The target is a LexA repressor DNA-binding domain-containing protein from Bacillus.

Target sequence: MRKITERQFETLQVIENYINEKGFAPTYRELMNMLGLTSPSTVKGLLDALKRKEYVTWEAGSPRTLKVIK

Starting antibody Fv, numbered sequentially along each chain: VH: QVQLVQSGAEVKKPGSSVKVSCKASGGVSIRNIISWVRQAPGQGLEWMGWILLAIDKTNYAQKFQGRVIITADESSNTAYMELNSLKSEDTAVYYCAKHYIEFIGGSSSNPYSWLDIWGQGTMVTVSS VL: DIVLTQTPLSLPVSLGDQASISCRSSQSLLYSEGENALHWYLQKPGQSPKLLIYKGSNRASGVPDRFSGSGSGTDFTLKISRVEAEDLGVYFCSQTDKNLRSTFGAGTKLELK

All structures and binding effects described here are computed predictions, not experimental measurements.

## Candidate 1

Heavy-chain R31M, N32A, L53T and D56Q together were strongly disfavored by the calculation. In the parent sequence, CDR-H1 Arg31 lay against target Tyr55 and hydrogen-bonded to the target Ile69 backbone, while CDR-H2 Asp56 rested on target Lys3. Methionine cannot supply that side-chain bond, and glutamine removes a negative charge beside a lysine. Either could matter, but the variant could not be placed reliably.

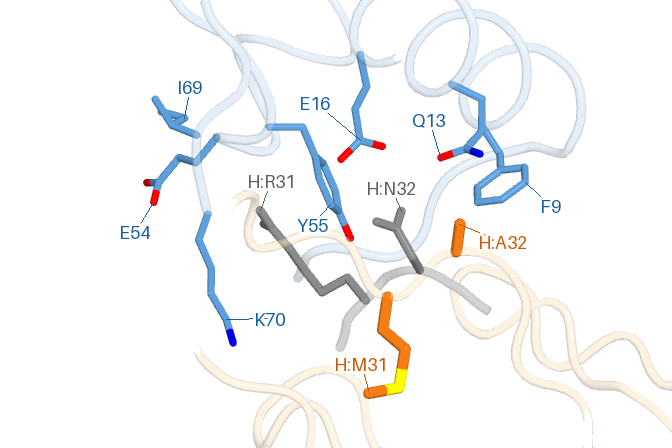
Heavy-chain R31M and N32A near target Phe9, Gln13, Glu16 and Tyr55, with old side chains gray, new ones orange and target residues blue. Here and below, any dashes link polar atoms that lie close in one sampled model; only those that persist from model to model count as bonds in the text.

## Candidate 2

With heavy-chain L53S, predicted affinity was essentially unchanged. Leu53 in CDR-H2 had no consistent contact with the target. Serine gained a hydrogen bond to target Lys3, but through its own backbone, and this brought no evident benefit.

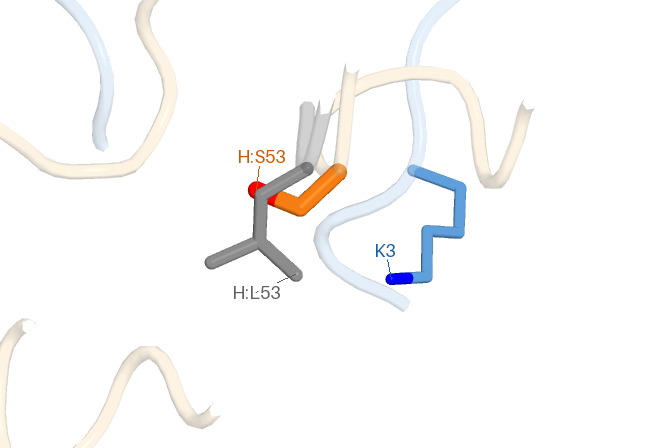
Heavy-chain L53S beside target Lys3.

## Candidate 3

Heavy-chain L53Y was also neutral in the calculation. Tyrosine made a backbone hydrogen bond to target Lys3 and leaned against that residue too. Since leucine, serine and tyrosine fared alike, this position appears tolerant of both size and polarity. Leu53 stayed.

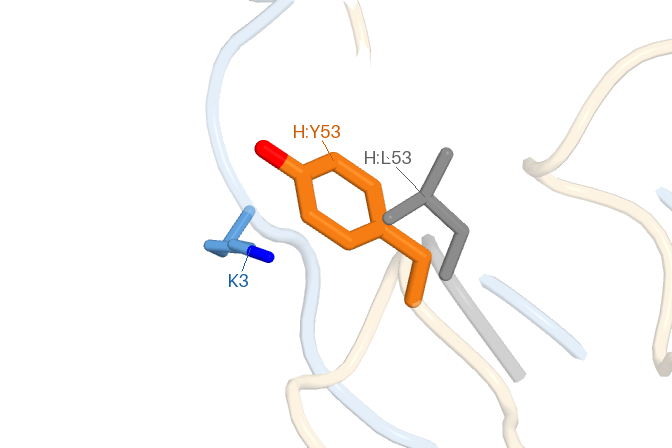
Heavy-chain L53Y beside target Lys3.

## Candidate 4

Predicted affinity decreased sharply with heavy-chain R31Y, A54P, F103V and G105S. Ala54 had formed a backbone-to-backbone hydrogen bond with target Ile4 and nestled against Ile4 and Tyr55. Proline lacks an amide hydrogen and restricts the backbone, so it could disrupt that pairing. Valine also has less reach than CDR-H3 Phe103, which had covered target Phe9, Glu10 and Gln13. No dependable binding pose emerged to test either idea.

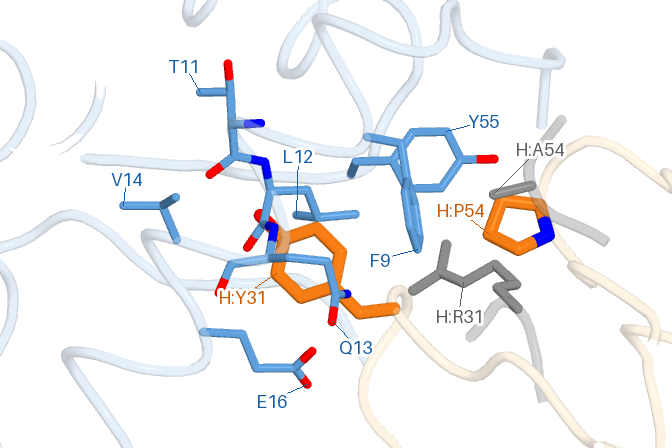
Heavy-chain R31Y and A54P, overlaid on the parent's pose, near target Phe9, Leu12, Gln13 and Tyr55.

## Candidate 5

Heavy-chain R31S, N32Q, I55S and G105N were predicted to diminish binding. New hydrogen bonds appeared from Gln32 to target Glu16, and from Ser55 and Asn105 to the backbones of target Ile4 and Gly36. However, Ser31 only grazed target Tyr55, and Ser55 gave up isoleucine's packing against target Thr5, Glu6 and Phe9. The polar gains may not have repaid the lost packing.

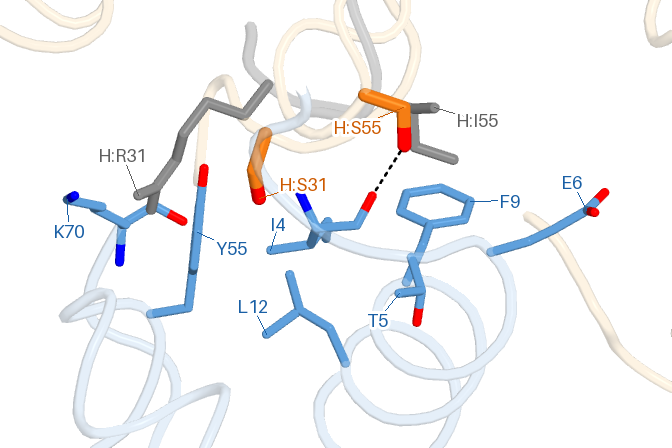
Heavy-chain R31S and I55S near target Ile4, Glu6, Phe9 and Tyr55.

## Candidate 6

The calculation strongly disfavored heavy-chain G27D, N32Y, D56Q and K57R. Arg57 preserved lysine's salt bridge to target Glu6, but Gln56 lost touch with target Lys3, and neither Asp27 nor Tyr32 found a stable partner. Elsewhere, heavy-chain Ala54 lost its backbone bond to target Ile4, and Tyr100 came away from target Asn17. This suggests a broader loosening that cannot be assigned to one change.

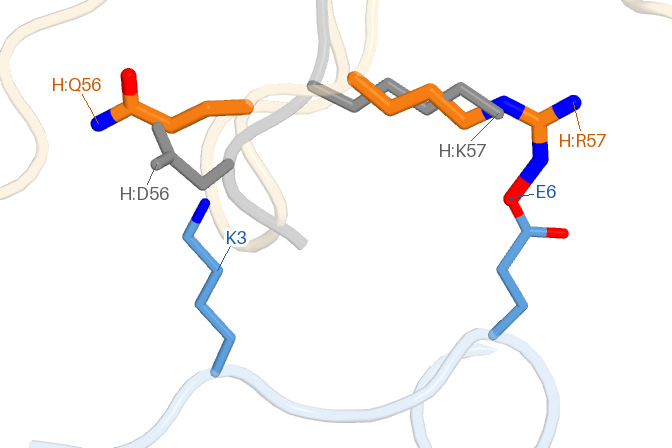
Heavy-chain K57R and D56Q near target Lys3 and Glu6.

## Candidate 7

Heavy-chain I101V was predicted to boost binding. The shorter CDR-H3 side chain gave up contact with target Phe9 but kept its backbone hydrogen bond to target Asn17. Nearby, heavy-chain Phe103 gained a backbone bond to Asn17, and Tyr100 traded packing against Asn17 for a hydrogen bond to target Asn20. Removing a methyl group may have let this particular loop settle differently along the target helix. This became the parent sequence.

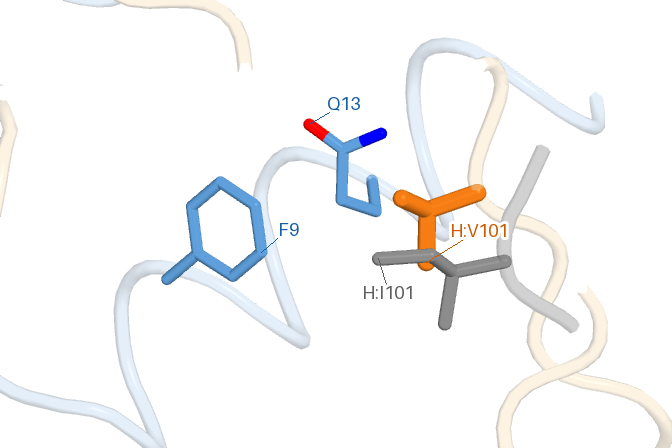
Heavy-chain I101V near target Phe9 and Gln13.

## Candidate 8

A large decrease in predicted affinity followed heavy-chain G27S, I55L, V101N and E102G. Leu55 extended its packing to target Thr5 and Phe9, and Asn101 hydrogen-bonded to target Asn17. But Gly102 lost glutamate's contact with Asn17, heavy-chain Tyr100 lost its hydrogen bonds to Asn17 and Asn20, and Phe103 lost its bond to Asn17. Glycine's flexibility might have unsettled CDR-H3, though that change was not isolated.

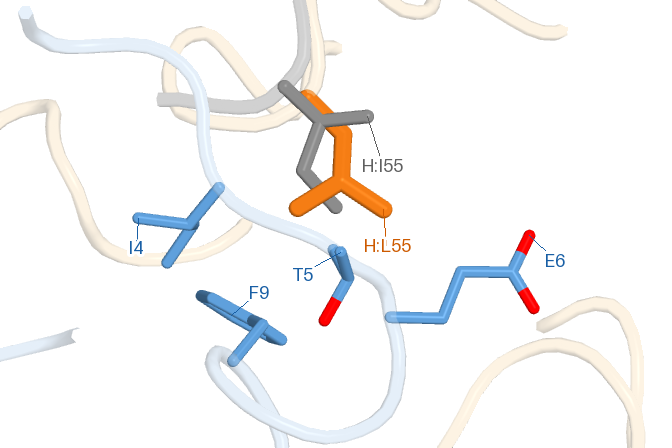
Heavy-chain I55L near target Ile4, Thr5, Glu6 and Phe9.

## Candidate 9

Heavy-chain G27D, I33L, G106I and S108N were disfavored by the calculation. Asp27 gained a salt bridge to target Lys70, but Leu33 lost isoleucine's contact with target Phe9, and Asn108 remained unengaged. Ile106 merely brushed target Met34, where glycine had made a backbone-to-backbone hydrogen bond. A branched side chain may suit that part of CDR-H3 poorly, and the new charge pair did not rescue the combination.

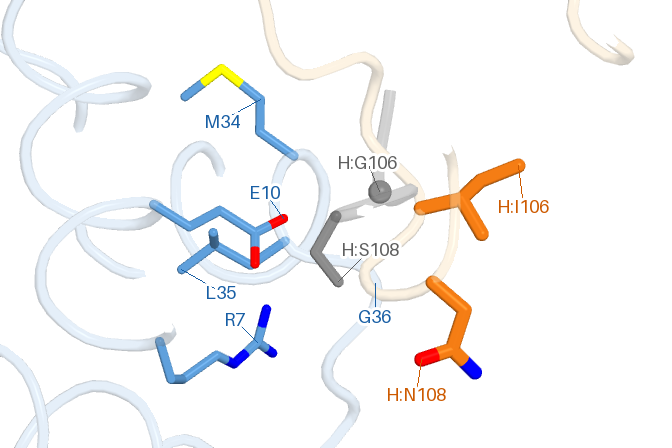
Heavy-chain G106I and S108N near target Glu10, Met34, Leu35 and Gly36.

## Candidate 10

Predicted affinity increased with heavy-chain V28A, I55L and F103Y plus light-chain S102V. Leu55 added target Phe9 to its contacts with Ile4 and Glu6, a plausible hydrophobic gain, although it had also appeared in the strongly disfavored candidate 8. Tyr103 kept an aromatic ring against target Glu10 and Gln13 while losing the bond to Asn17.

Heavy-chain Ala28 and light-chain Val102 had no lasting target contact. Backbone pairing in CDR-H3 shifted from Gly106 with target Met34 to Ser107 with target Leu35. No change can take sole credit, and all four were carried forward.

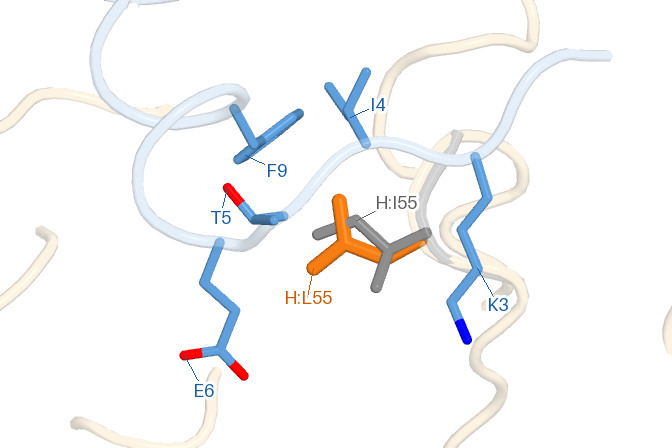
Heavy-chain I55L near target Lys3, Ile4, Glu6 and Phe9.

## Candidate 11

Heavy-chain R31W, N32D, I33W and K57R were predicted to diminish binding greatly. Both tryptophans reached target Phe9, and Arg57 kept the salt bridge to target Glu6. However, Trp31 lost arginine's hydrogen bond to the target Lys70 backbone, and Asp32 put a negative charge close to target Glu16. Heavy-chain Tyr100 and Tyr103 also lost contacts along the helix. Charge repulsion and excess bulk are both plausible causes.

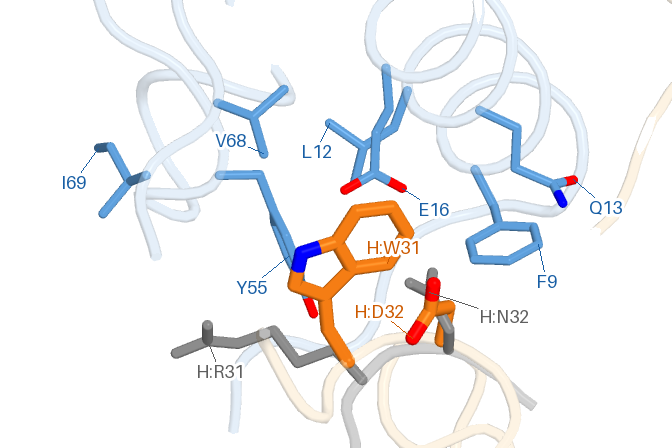
Heavy-chain R31W and N32D near target Phe9, Leu12, Glu16 and Tyr55.

## Candidate 12

The calculation favored heavy-chain R31T, N32R, I33V and Y100R. Asn32 had only skimmed target Gln13 and Glu16, whereas Arg32 lay along Leu12, formed a salt bridge with Glu16 and hydrogen-bonded to the Lys70 backbone. Arginine suits such a site because its long stem can cover a hydrophobic residue while its charged tip reaches polar partners.

Arg32 thus took over the Lys70 bond from position 31, where threonine now made little contact. Val33 stayed marginal, and Arg100 added a hydrogen bond to the existing packing against target Asn17. Arg32 is a likely contributor, but was not tested alone. The whole set entered the parent sequence.

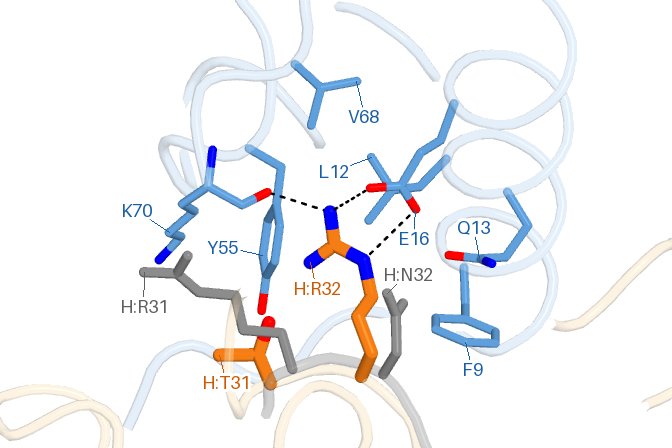
Heavy-chain N32R and R31T near target Leu12, Glu16, Tyr55 and Lys70.

## Candidate 13

Predicted affinity decreased steeply with heavy-chain R32N, Y103F, S107F and S109I. Asn32 managed a hydrogen bond to target Glu16 but lost the salt bridge and the contacts with Leu12 and Lys70. Phe103 still covered the target helix, while Phe107 and Ile109 added hydrophobic bulk with little or no contact. A new salt bridge from heavy-chain Arg100 to target Glu21 did not compensate. The result supports a role for Arg32 without isolating it.

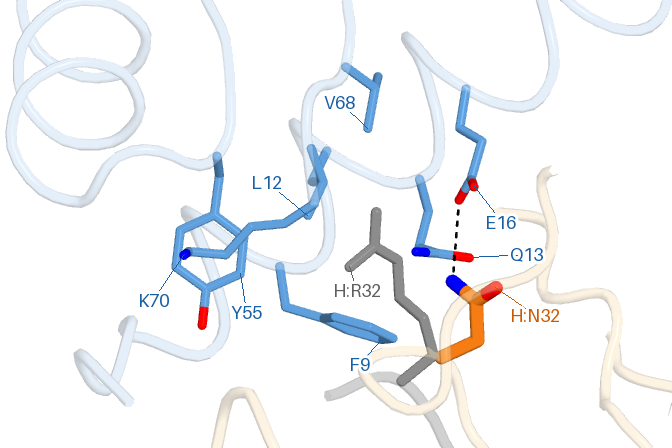
Heavy-chain R32N near target Leu12, Glu16 and Lys70.

## Candidate 14

The reversal, heavy-chain V101I, left predicted affinity about level. Isoleucine regained contact with target Phe9 and kept the backbone bond to target Asn17. Valine's earlier advantage therefore seems to have depended on the surrounding sequence, which had since changed at heavy-chain positions 100 and 103, among others. Val101 was retained.

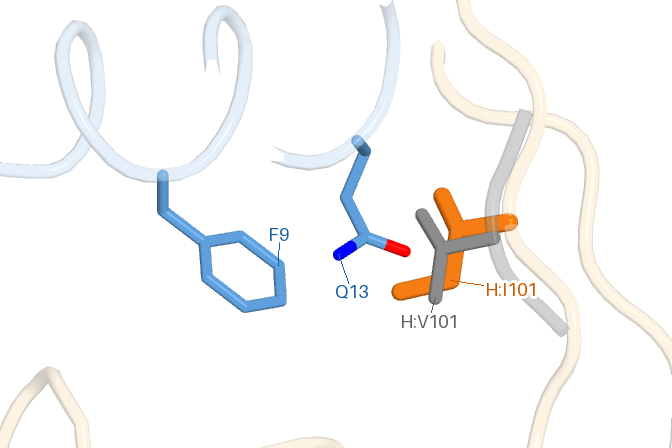
Heavy-chain V101I near target Phe9 and Gln13.

## Candidate 15

The calculation was indifferent to heavy-chain G106E. Glycine had sat loosely near target Glu10, Met34, Leu35 and Gly36, and glutamate rested against Gly36 without finding a charged partner. Glycine was evidently not required here, so candidate 9 cannot be explained simply by adding a side chain at this position. The parent sequence stood.

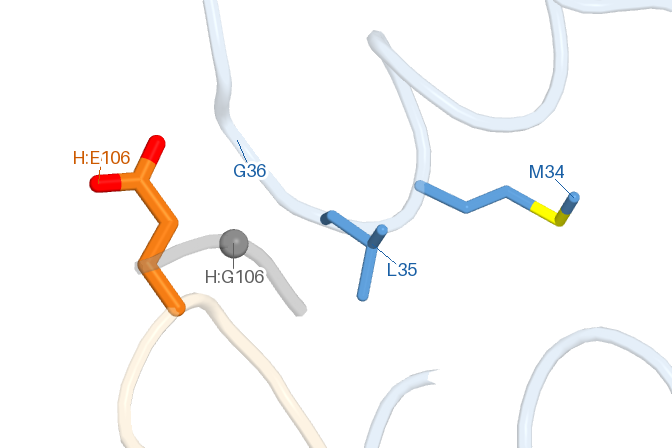
Heavy-chain G106E near target Met34, Leu35 and Gly36.

## Candidate 16

Heavy-chain S29E, L55F, Y103A and S109T were heavily disfavored by the calculation. Ser29 and Ser109 had been peripheral, but Leu55 had fitted against target Ile4, Glu6 and Phe9, and Tyr103 against Glu10 and Gln13. Phenylalanine might crowd the first site, while alanine would leave the second largely uncovered. The modelled pose was too uncertain to confirm either explanation.

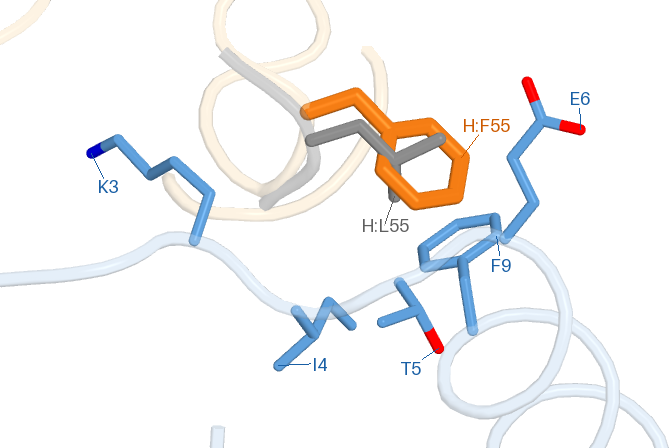
Heavy-chain L55F near target Ile4, Glu6 and Phe9.

## What the predictions favor

Candidate 12 was the best overall, with a confidently modelled interface and a large predicted gain over the start. It carried heavy-chain V28A, R31T, N32R, I33V, I55L, Y100R, I101V and F103Y, plus light-chain S102V.

Final sequence: VH: QVQLVQSGAEVKKPGSSVKVSCKASGGASITRVISWVRQAPGQGLEWMGWILLALDKTNYAQKFQGRVIITADESSNTAYMELNSLKSEDTAVYYCAKHRVEYIGGSSSNPYSWLDIWGQGTMVTVSS VL: DIVLTQTPLSLPVSLGDQASISCRSSQSLLYSEGENALHWYLQKPGQSPKLLIYKGSNRASGVPDRFSGSGSGTDFTLKISRVEAEDLGVYFCSQTDKNLRVTFGAGTKLELK

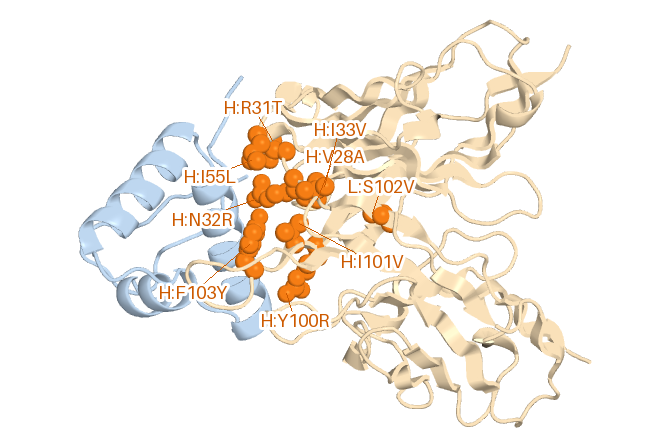
The whole final complex, with the target pale blue, the binder pale orange and side chains that differ from the start as orange spheres.

The heavy chain carried the modelled interface. In CDR-H2, the predictions favor aliphatic side chains at Leu52 and Leu55 against target Phe9, and a small Ala54 whose backbone pairs with target Ile4. In CDR-H3, they favor an aromatic residue at 103 over target Glu10 and Gln13, with Arg100 and either valine or isoleucine at 101 engaging target Asn17.

Around these contacts, they favor complementary charges: heavy-chain Arg32 with target Glu16, Lys57 with target Glu6, Asp56 beside target Lys3, and framework Glu74 with target Lys70. Heavy-chain positions 53 and 106 tolerated the single changes tried, without benefit.

The heavy-chain changes to avoid, all inferred from combinations, are an acid at 32, proline at 54, serine or phenylalanine at 55, glutamine at 56, glycine at 102 and a small residue at 103. New hydrogen bonds or salt bridges were not enough to raise predicted affinity in several candidates that gave up established contacts.